# Mutating a minibinder against an Mrr domain-containing protein

The target was a type IV restriction endonuclease Mrr domain-containing protein, possibly a single domain of it.

Target sequence: MRNSSESKEHAELINMMVRHFIGQGARNVRADISGVTTPDVIHGTKQDHVPDLTVDKNGTRIILEAETSSTISDSHTASQWSLFSDAAQKAGGEFHVVVPKGYRGEAQQRATALAIKVHTIWTLS

Starting binder, 63 residues: NEETPAEVEEGERLFAAVVRALNGDASPEEAARALEAFRRFLESVGMSIDEYLRRYGERLDPQ

Backbone model:
């Protein structure tokens, strides 16, 4: 469970990505943000997960998950990333991740350890 | 200089309405009101919509 500070960090990452994609002309933007349509559930063999953000950009579906500095290594994250990467690939889309400044390397190591494709790993500058 | 917590909350609420409008979840009239309200909010804090979106893009680093 994220504490109040981590919940704010997580929400800020999602908010940043939504604004980025809107500025890029994305459509059908759904996100875990108060007042915005929630992304559709993605069904897995063992668990279902709801991504933090989905958009359609230039005909490409993007599924994106935000991680805080403390959640990249969680088993829950492994389940989510594996499901979302697979779903994106099957749809001809992209799975993206956003992490705080300084955590790109950890996110890349996690993706490698899970043997999944992450199209883009975003960080805060 | 810096936004107050109340201004941050108001900006987030107004932006969410813009997102819903862009998704087609609002009537044309509601969409126009949402965009205008957000534009006016940004002007009140010294920003245009284009500047607002650019600042958020500049804070992200893709790889």
């Amino acid at each position: 469970m994220r504490n109040s500070s981590e919940s704010k960090e997580h929400a800020e990452l999602i908010n940043m990505m939504v604004r980025h994609f809107i500025g890029q002309g994305a459509r059908n933007v759904r996100a875990d943000i108060s007042g915005v349509t929630t992304p559709d559930v993605i069904h897995g063999t063992k668990q279902d997960h709801v991504p933090d953000l989905t958009v359609d950009k230039n005909g490409t579906r993007i599924i994106l998950e935000a991680e805080t500095s403390s959640t990249i290594s969680d088993s829950h994250t492994a389940s989510q990333w594996s499901l979302f990467s697979d779903a994106a690939q099957k749809a001809g889309g992209e799975f993206h991740v956003v992490v705080p400044k300084g955590y790109r390397g950890e996110a890349q190591q996690r993706a490698t350890a899970l043997a999944i494709k992450v199209h883009t790993i975003w960080t805060l500058s | 200089n810096e936004e107050t917590p109340a201004e941050v909350e108001e900006g987030e609420r107004l932006f969410a309405a813009v997102v819903r409008a862009l998704n087609g979840d609002a009537s044309p009239e509601e969409a126009a009101r949402a965009l205008e309200a957000f534009r006016r909010f940004l002007e009140s804090v010294g920003m245009s919509i284009d500047e607002y979106l650019r600042r958020y893009g500049e804070r992200l680093d893709p790889q």

The site on the target comprised a helix face from Asn15 to Gln24, loop residues between Asn28 and Thr37, the strand from Thr120 to Leu124, and nearby Arg104 and Ser125. All structures and binding outcomes here were computed, not measured. Each mutant was made from the best design so far, called the reference, and compared with it. Mutations always refer to the binder.

## Gly57→Ser + Asp61→Gly

The modelled interface after Gly57→Ser + Asp61→Gly was more stable than that of the starting design. Binder Gly57, in the third helix, had only grazed target His20, whereas serine hydrogen-bonded to it. In the binder's strand, Gly61 gave up a salt bridge to target Arg104 but kept the backbone pairing with target Thr123. The effects could not be separated, and both mutations were carried forward.

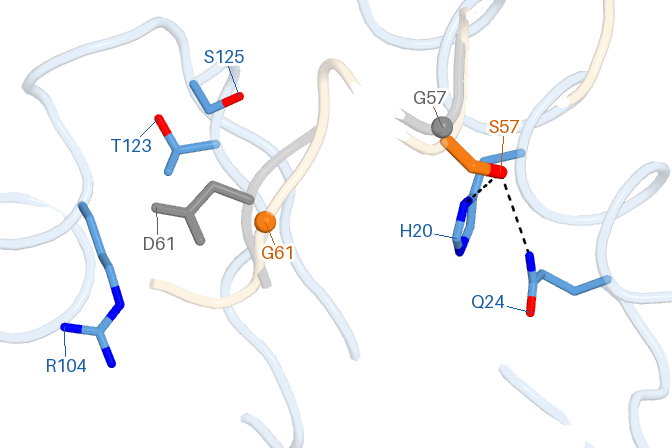
Asp61→Gly and Gly57→Ser, with old side chains gray, new ones orange, and target residues including His20, Arg104 and Thr123 blue. Each close-up shows one of several predicted models, with close polar atoms joined by dashes; the text follows the consensus of the predictions, so the two can differ.

## Arg59→Asp

Arg59→Asp yielded a binder predicted to grip the target more firmly than the reference. At the end of the third helix, aspartate lost arginine's contact with target Met16 but preserved the backbone hydrogen bonds to target Ser125. Binder Tyr56 gained contact with target Leu124, so the shorter side chain may have let this region settle closer. The mutation was kept.

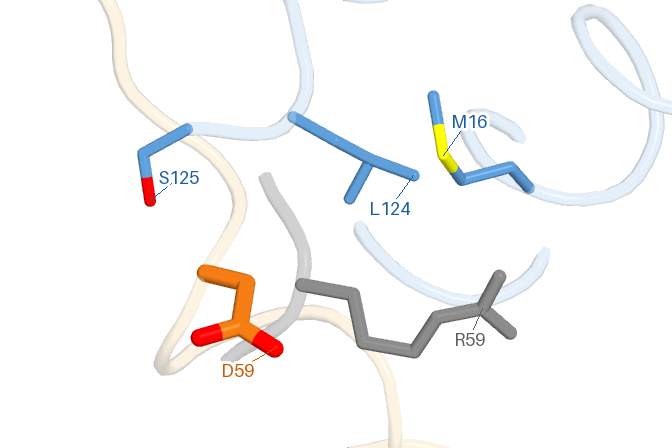
Arg59→Asp beside target Met16, Leu124 and Ser125.

## Val19→Ile + Tyr56→Ile + Leu60→Val

With Val19→Ile + Tyr56→Ile + Leu60→Val, predicted binding worsened greatly. Binder Ile19 added a contact with target Val18, but binder Ile56 no longer reached target Met16 or Leu124, and binder Val60 lost target Trp122. The smaller, β-branched side chains probably underfilled this hydrophobic patch between the target's helix and strand. The reference stood.

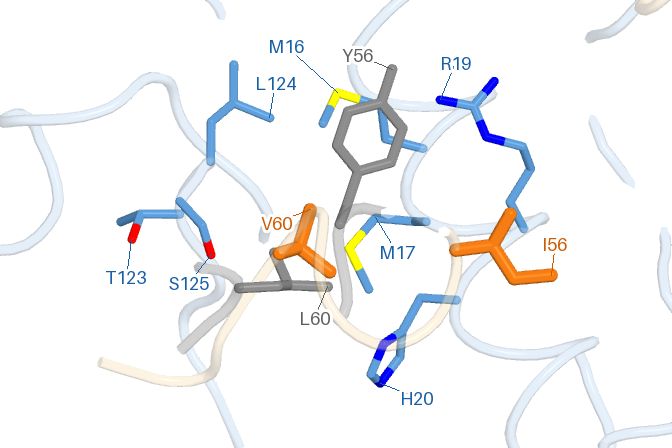
Leu60→Val and Tyr56→Ile with target Met16, Met17, Arg19, His20 and Leu124.

## Arg20→Gly + Leu60→Gln

The interface after Arg20→Gly + Leu60→Gln was predicted to be far less stable, and the mutant was dropped. Binder Arg20 had hydrogen-bonded to the backbone of target Gly35, and binder Leu60 had nestled among target Met16, Met17 and Trp122. The mutant could not be placed reliably. Glycine may have loosened the first helix, or polar glutamine may have suited the hydrophobic patch poorly.

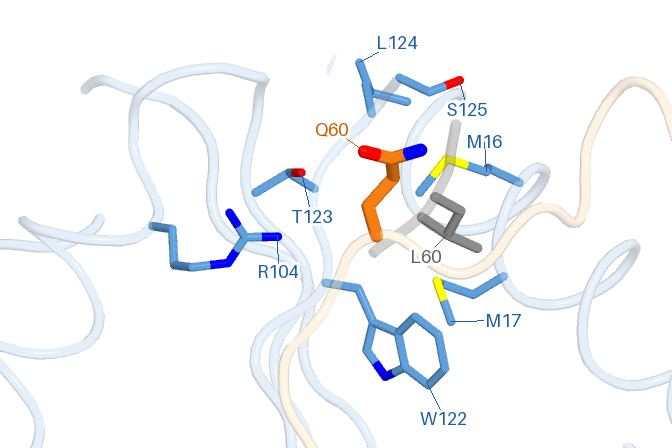
Leu60→Gln with target Met16, Met17, Trp122 and Leu124.

## Leu22→Arg

Leu22→Arg gave a binder expected to hold the target less firmly. Like leucine, this first-helix arginine lay against target Ile22, and it added a hydrogen bond to the backbone of target Ala26. However, it brought positive charge close to target Arg27, and charge was probably a poor match beside the isoleucine too. Leucine was retained.

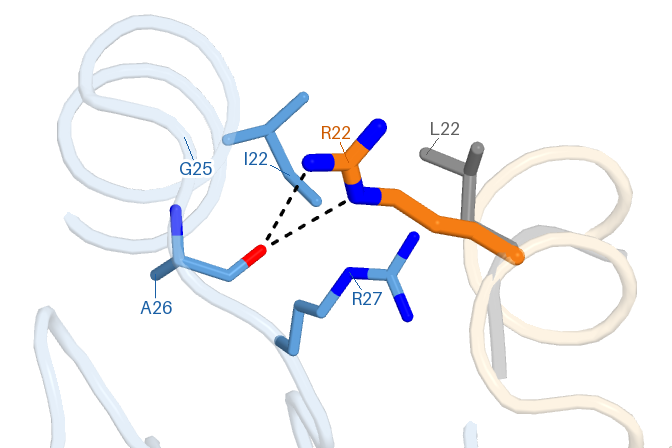
Leu22→Arg near target Ile22, Ala26 and Arg27.

## Asp25→Asn + Asp59→Glu + Pro62→Phe

For Asp25→Asn + Asp59→Glu + Pro62→Phe, computed binding worsened sharply. In the reference, binder Asp25 hydrogen-bonded to target Thr37, binder Asp59 paired with target Ser125, and binder Pro62 rested against target Thr120 and Trp122. No trustworthy bound arrangement emerged to show which change did the harm, and none was kept.

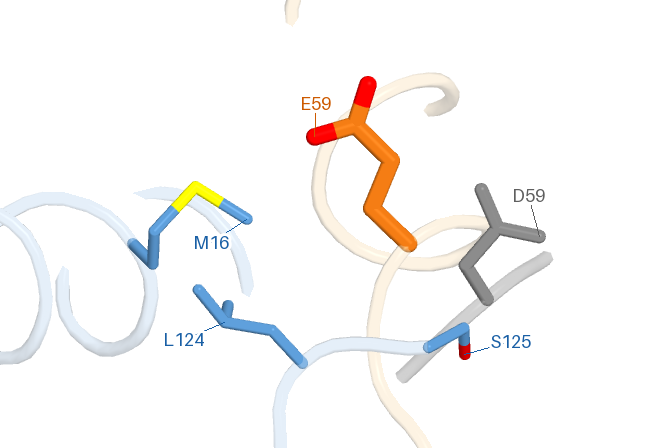
Asp59→Glu beside target Met16, Leu124 and Ser125.

## Glu12→Asp

The modelled interface after Glu12→Asp was less stable. This first-helix residue traded contact with target Asn15 for a salt bridge to target Arg19. Meanwhile, binder Tyr52 lost its backbone hydrogen bond to that arginine, and binder Tyr56 lost target Leu124. The new ion pair apparently did not repay the disturbance, so glutamate stayed.

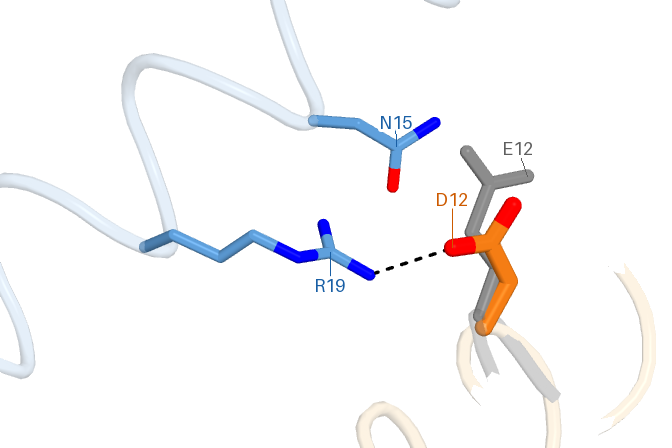
Glu12→Asp with target Asn15 and Arg19.

## Phe15→Leu + Asp25→Glu + Ala26→Leu

Phe15→Leu + Asp25→Glu + Ala26→Leu yielded a firmer predicted grip. In the first helix, binder Leu15 touched target Arg19 but lacked phenylalanine's contacts with target Val18 and Ile22. In the following loop, binder Glu25 kept the hydrogen bond to target Thr37, and binder position 26 still made no lasting contact. The contacts did not explain the gain. This mutant became the reference.

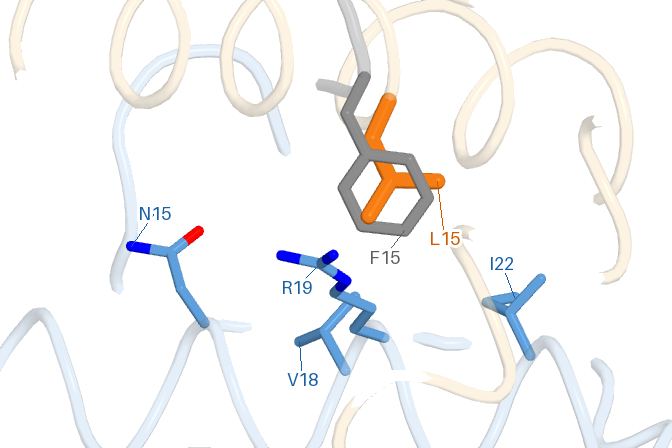
Phe15→Leu with target Asn15, Val18, Arg19 and Ile22.

## Val8→Lys + Gly61→Asp

With Val8→Lys + Gly61→Asp, predicted binding worsened. Binder Val8, in the first helix, had made no steady contact, while lysine formed a salt bridge to target Glu12. Binder Asp61 restored the bridge to target Arg104. Against this, target Arg19 lost its contact with binder Arg55 and its backbone hydrogen bond with binder Tyr52, although another bond to that tyrosine formed. This rearrangement may have offset the salt bridges. The pair was set aside.

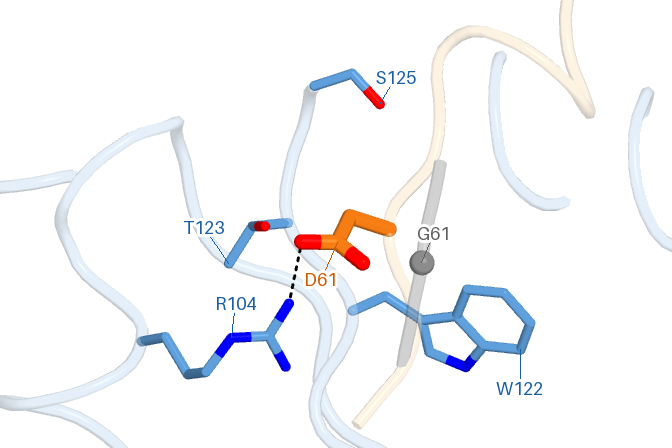
Gly61→Asp with target Arg104, Trp122, Thr123 and Ser125.

## Glu12→Asp + Leu22→Glu + Gly61→Asp

The computed interface after Glu12→Asp + Leu22→Glu + Gly61→Asp was far less stable. Binder Asp12 and Asp61 formed salt bridges to target Arg19 and Arg104, respectively, but Asp12 had already been unfavorable alone. Binder Glu22 still touched target Ile22, where a carboxylate was probably costly to shield from water. The reference was unchanged.

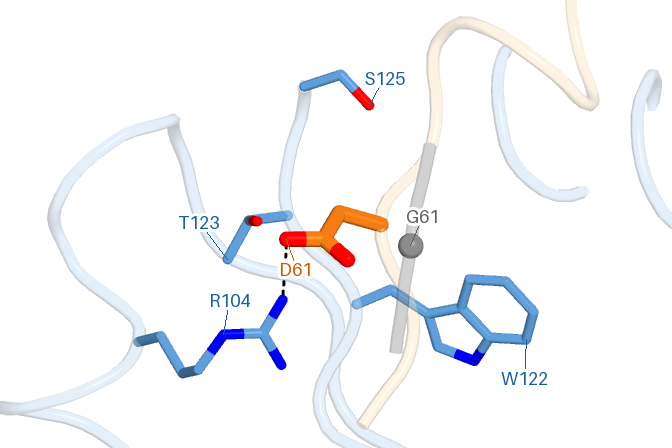
Gly61→Asp near target Arg104 and Thr123.

## Val8→Lys + Glu12→Asp + Leu22→Glu

Val8→Lys + Glu12→Asp + Leu22→Glu produced a binder predicted to grip much less firmly. Binder Lys8 only brushed target Glu12, and binder Asp12 sat near that same acid while bridging to target Arg19. Binder Glu22 scarcely reached target Ile22. Repulsion and lost hydrophobic contact plausibly both contributed, and the mutant was discarded.

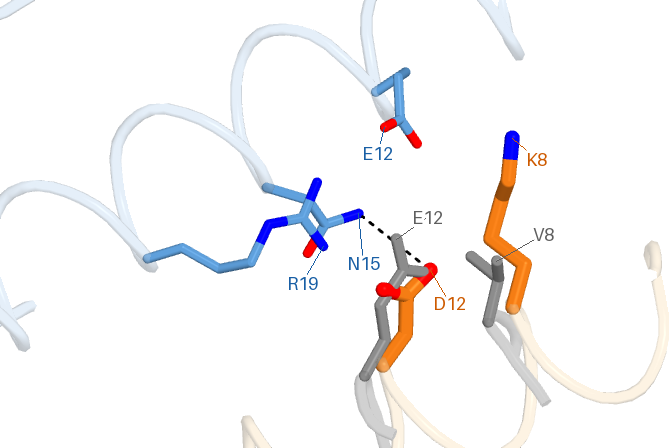
Glu12→Asp and Val8→Lys with target Glu12, Asn15 and Arg19.

## Val8→Lys + Leu22→Glu + Gly61→Asp

For Val8→Lys + Leu22→Glu + Gly61→Asp, modelled binding worsened greatly. Binder Lys8 and Asp61 made their salt bridges, but binder Glu22 had no lasting contact with the target. Val8→Lys + Gly61→Asp had been less damaging without Leu22→Glu, which suggested that leucine's fit against target Ile22 mattered. Nothing was carried forward.

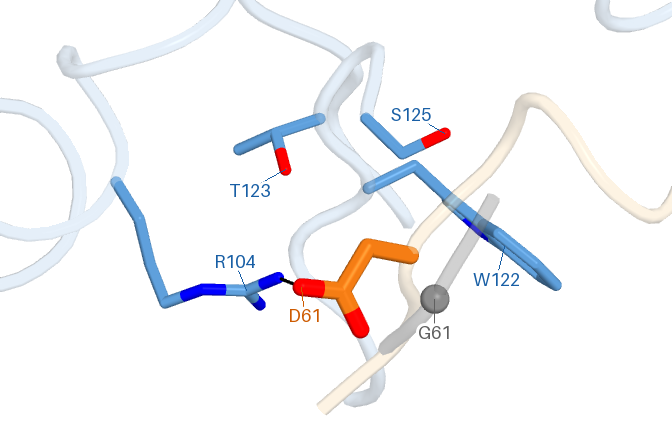
Gly61→Asp beside target Arg104, Trp122 and Thr123.

## Val8→Lys + Leu35→Val + Gly61→Asp

The interface after Val8→Lys + Leu35→Val + Gly61→Asp was predicted to be less stable. Binder position 35, in the second helix, made no steady target contact with either side chain. Binder Lys8 merely grazed target Glu12, and binder Asp61 bridged to target Arg104. Contacts around target Arg19 shifted as they had with Val8→Lys + Gly61→Asp, perhaps at a similar cost. The reference stood.

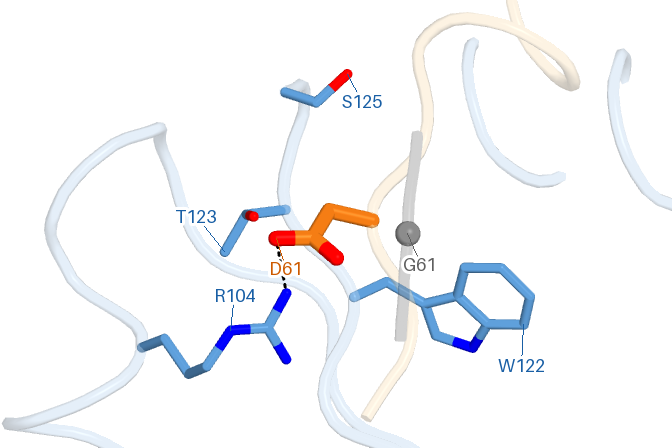
Gly61→Asp with target Arg104, Thr123 and Ser125.

## Val8→Lys + Glu12→Asp + Gly61→Asp

Val8→Lys + Glu12→Asp + Gly61→Asp yielded a much weaker predicted grip and was not kept. Each new side chain formed a salt bridge, yet binder Lys8 also lay near target Arg19, and binder Asp12 near target Glu12. Because these opposite charges shared a face of the target helix, attraction to one probably came with repulsion from the other.

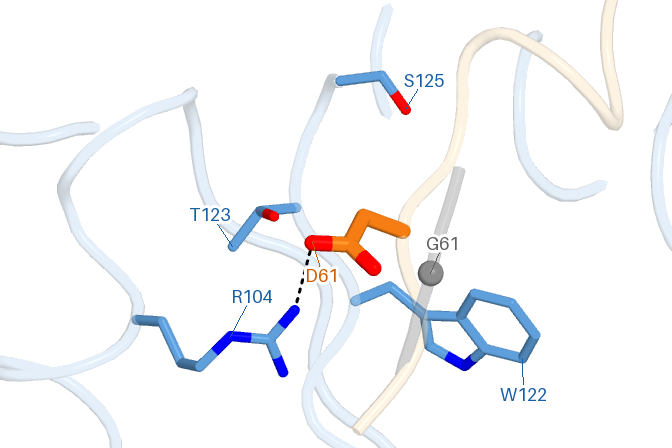
Gly61→Asp near target Arg104 and Trp122.

## Arg20→Asp + Asn23→Ser + Asp59→Arg

With Arg20→Asp + Asn23→Ser + Asp59→Arg, computed binding fell steeply. In the reference, binder Arg20 only skimmed target Gly35, whereas binder Asn23 hydrogen-bonded to the backbone of target Asn28 and Val29. Serine may have been too short to do likewise, and Asp59→Arg undid an earlier gain. The mutant's placement was too uncertain to check its contacts, and it was dropped.

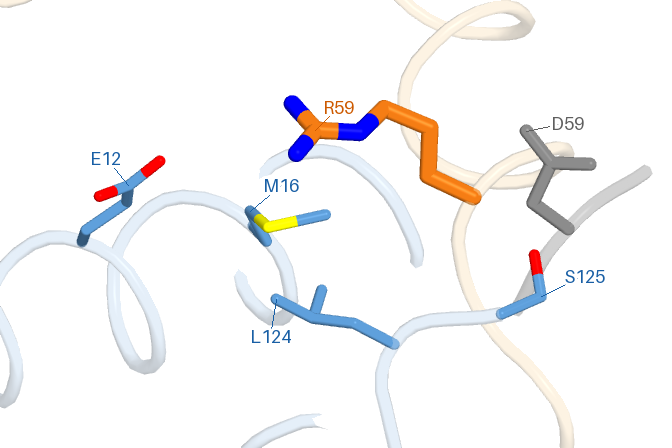
Asp59→Arg with target Glu12, Met16, Leu124 and Ser125.

## Leu53→Ala

The modelled interface after Leu53→Ala was far less stable. This third-helix leucine had covered target Ile22 and Gly23, while alanine made only glancing contact with target His20 and Gly23. Glycine leaves a hollow on a helix surface, which leucine could probably fill and a methyl group could not. Leucine stayed.

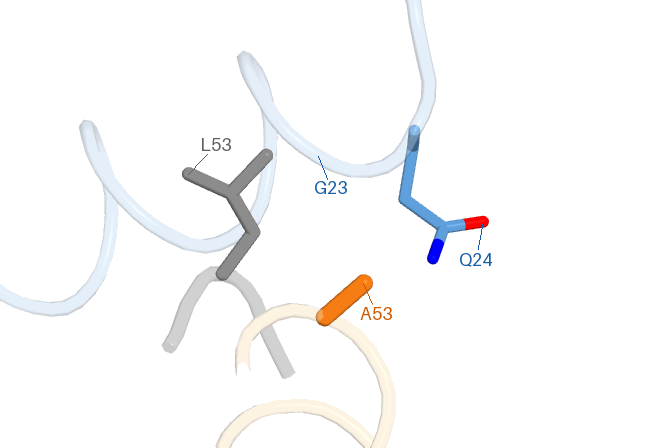
Leu53→Ala near target Gly23 and Gln24, with the old binder laid onto the new pose.

## Arg39→Glu + Ser48→Thr + Gly61→Asp

Arg39→Glu + Ser48→Thr + Gly61→Asp gave a binder expected to grip more firmly. Binder positions 39, in the second helix, and 48, in a loop, had no steady target contact before or after. Binder Asp61 regained the salt bridge to target Arg104, and binder Ser57 its hydrogen bond to target His20. Both contacts had also appeared in unsuccessful mutants, so the source of the gain remained unclear. All three mutations were kept.

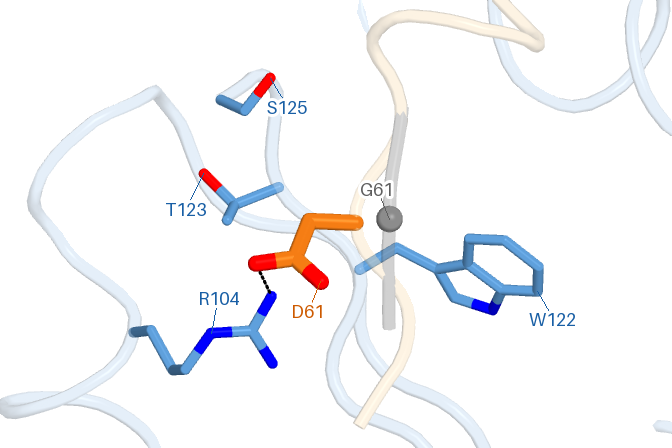
Gly61→Asp beside target Arg104, Trp122, Thr123 and Ser125.

## Val8→Lys + Glu12→Asp

For Val8→Lys + Glu12→Asp, predicted binding worsened greatly. Binder Asp12 touched target Asn15, as glutamate had. Binder Lys8 met target Glu12 but also approached target Arg19, which lost its salt bridge with binder Glu3 and its backbone hydrogen bond with binder Tyr52. Disruption around that arginine was a plausible cause, and the pair was rejected.

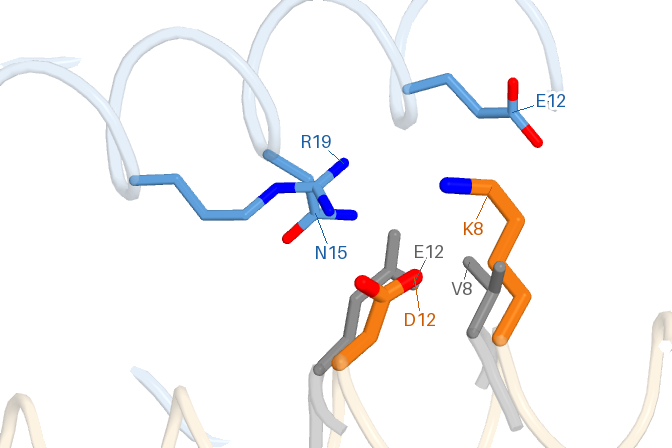
Glu12→Asp and Val8→Lys near target Glu12, Asn15 and Arg19.

## Leu15→Phe

The computed interface after Leu15→Phe was less stable. The ring recovered contacts with target Val18 and Ile22, but target Arg19 again parted from binder Glu3 and lost its backbone hydrogen bond with binder Tyr52. This lone reversal suggested that leucine accommodated the arginine better despite touching less of the target. Leucine was retained.

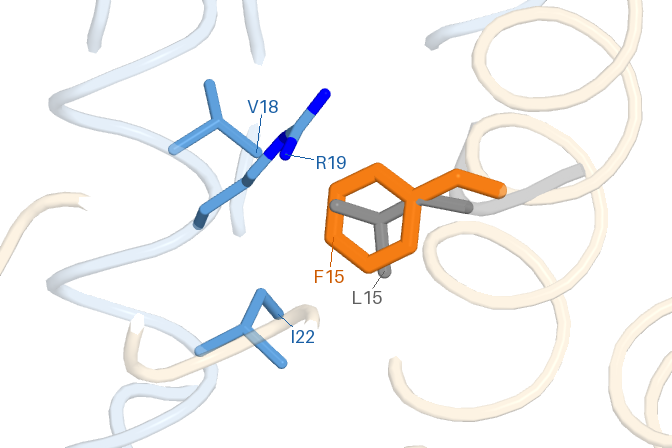
Leu15→Phe with target Val18, Arg19 and Ile22.

## The final design and what the target favored

The best design carried Phe15→Leu + Asp25→Glu + Ala26→Leu + Arg39→Glu + Ser48→Thr + Gly57→Ser + Arg59→Asp, with position 61 back at its original aspartate. It was predicted to bind far better than the start, with a confidently modelled interface.

Final sequence: NEETPAEVEEGERLLAAVVRALNGELSPEEAARALEAFERFLESVGMTIDEYLRRYSEDLDPQ

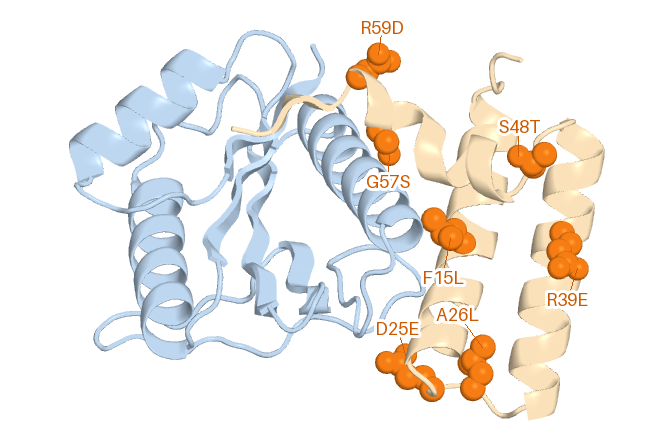
The final complex, with the target pale blue, the binder pale orange, and side chains that differ from the start as orange spheres.

The predictions favored substantial hydrophobic side chains along the target helix: binder Leu22 and Leu53 around target Ile22 and Gly23, and binder Tyr56 and Leu60 over the patch containing target Met16 and Leu124. The evidence was most direct for positions 22 and 53, which were mutated alone.

Polar contacts flanked this core in the favored design. Binder Asn23 and Glu25 hydrogen-bonded to the target's loops, and binder Ser57 to target His20. The backbone of binder residues 59, 61 and 63 paired with target Ser125, Thr123 and Ile121. Aspartate was preferred to arginine at binder position 59, while both glycine and aspartate at 61 occurred in improved designs. Near target Arg19, the binder did better with Leu15 than phenylalanine and with Glu12 than aspartate.

The predictions argued against charge at binder position 22 and against trimming position 53 to alanine. Less directly, from combined mutants, they disfavored lysine at 8, shrinking 56 or 60, and making 60 polar. Extra salt bridges were no guarantee of better predicted binding, particularly when the contacts around target Arg19 shifted with them.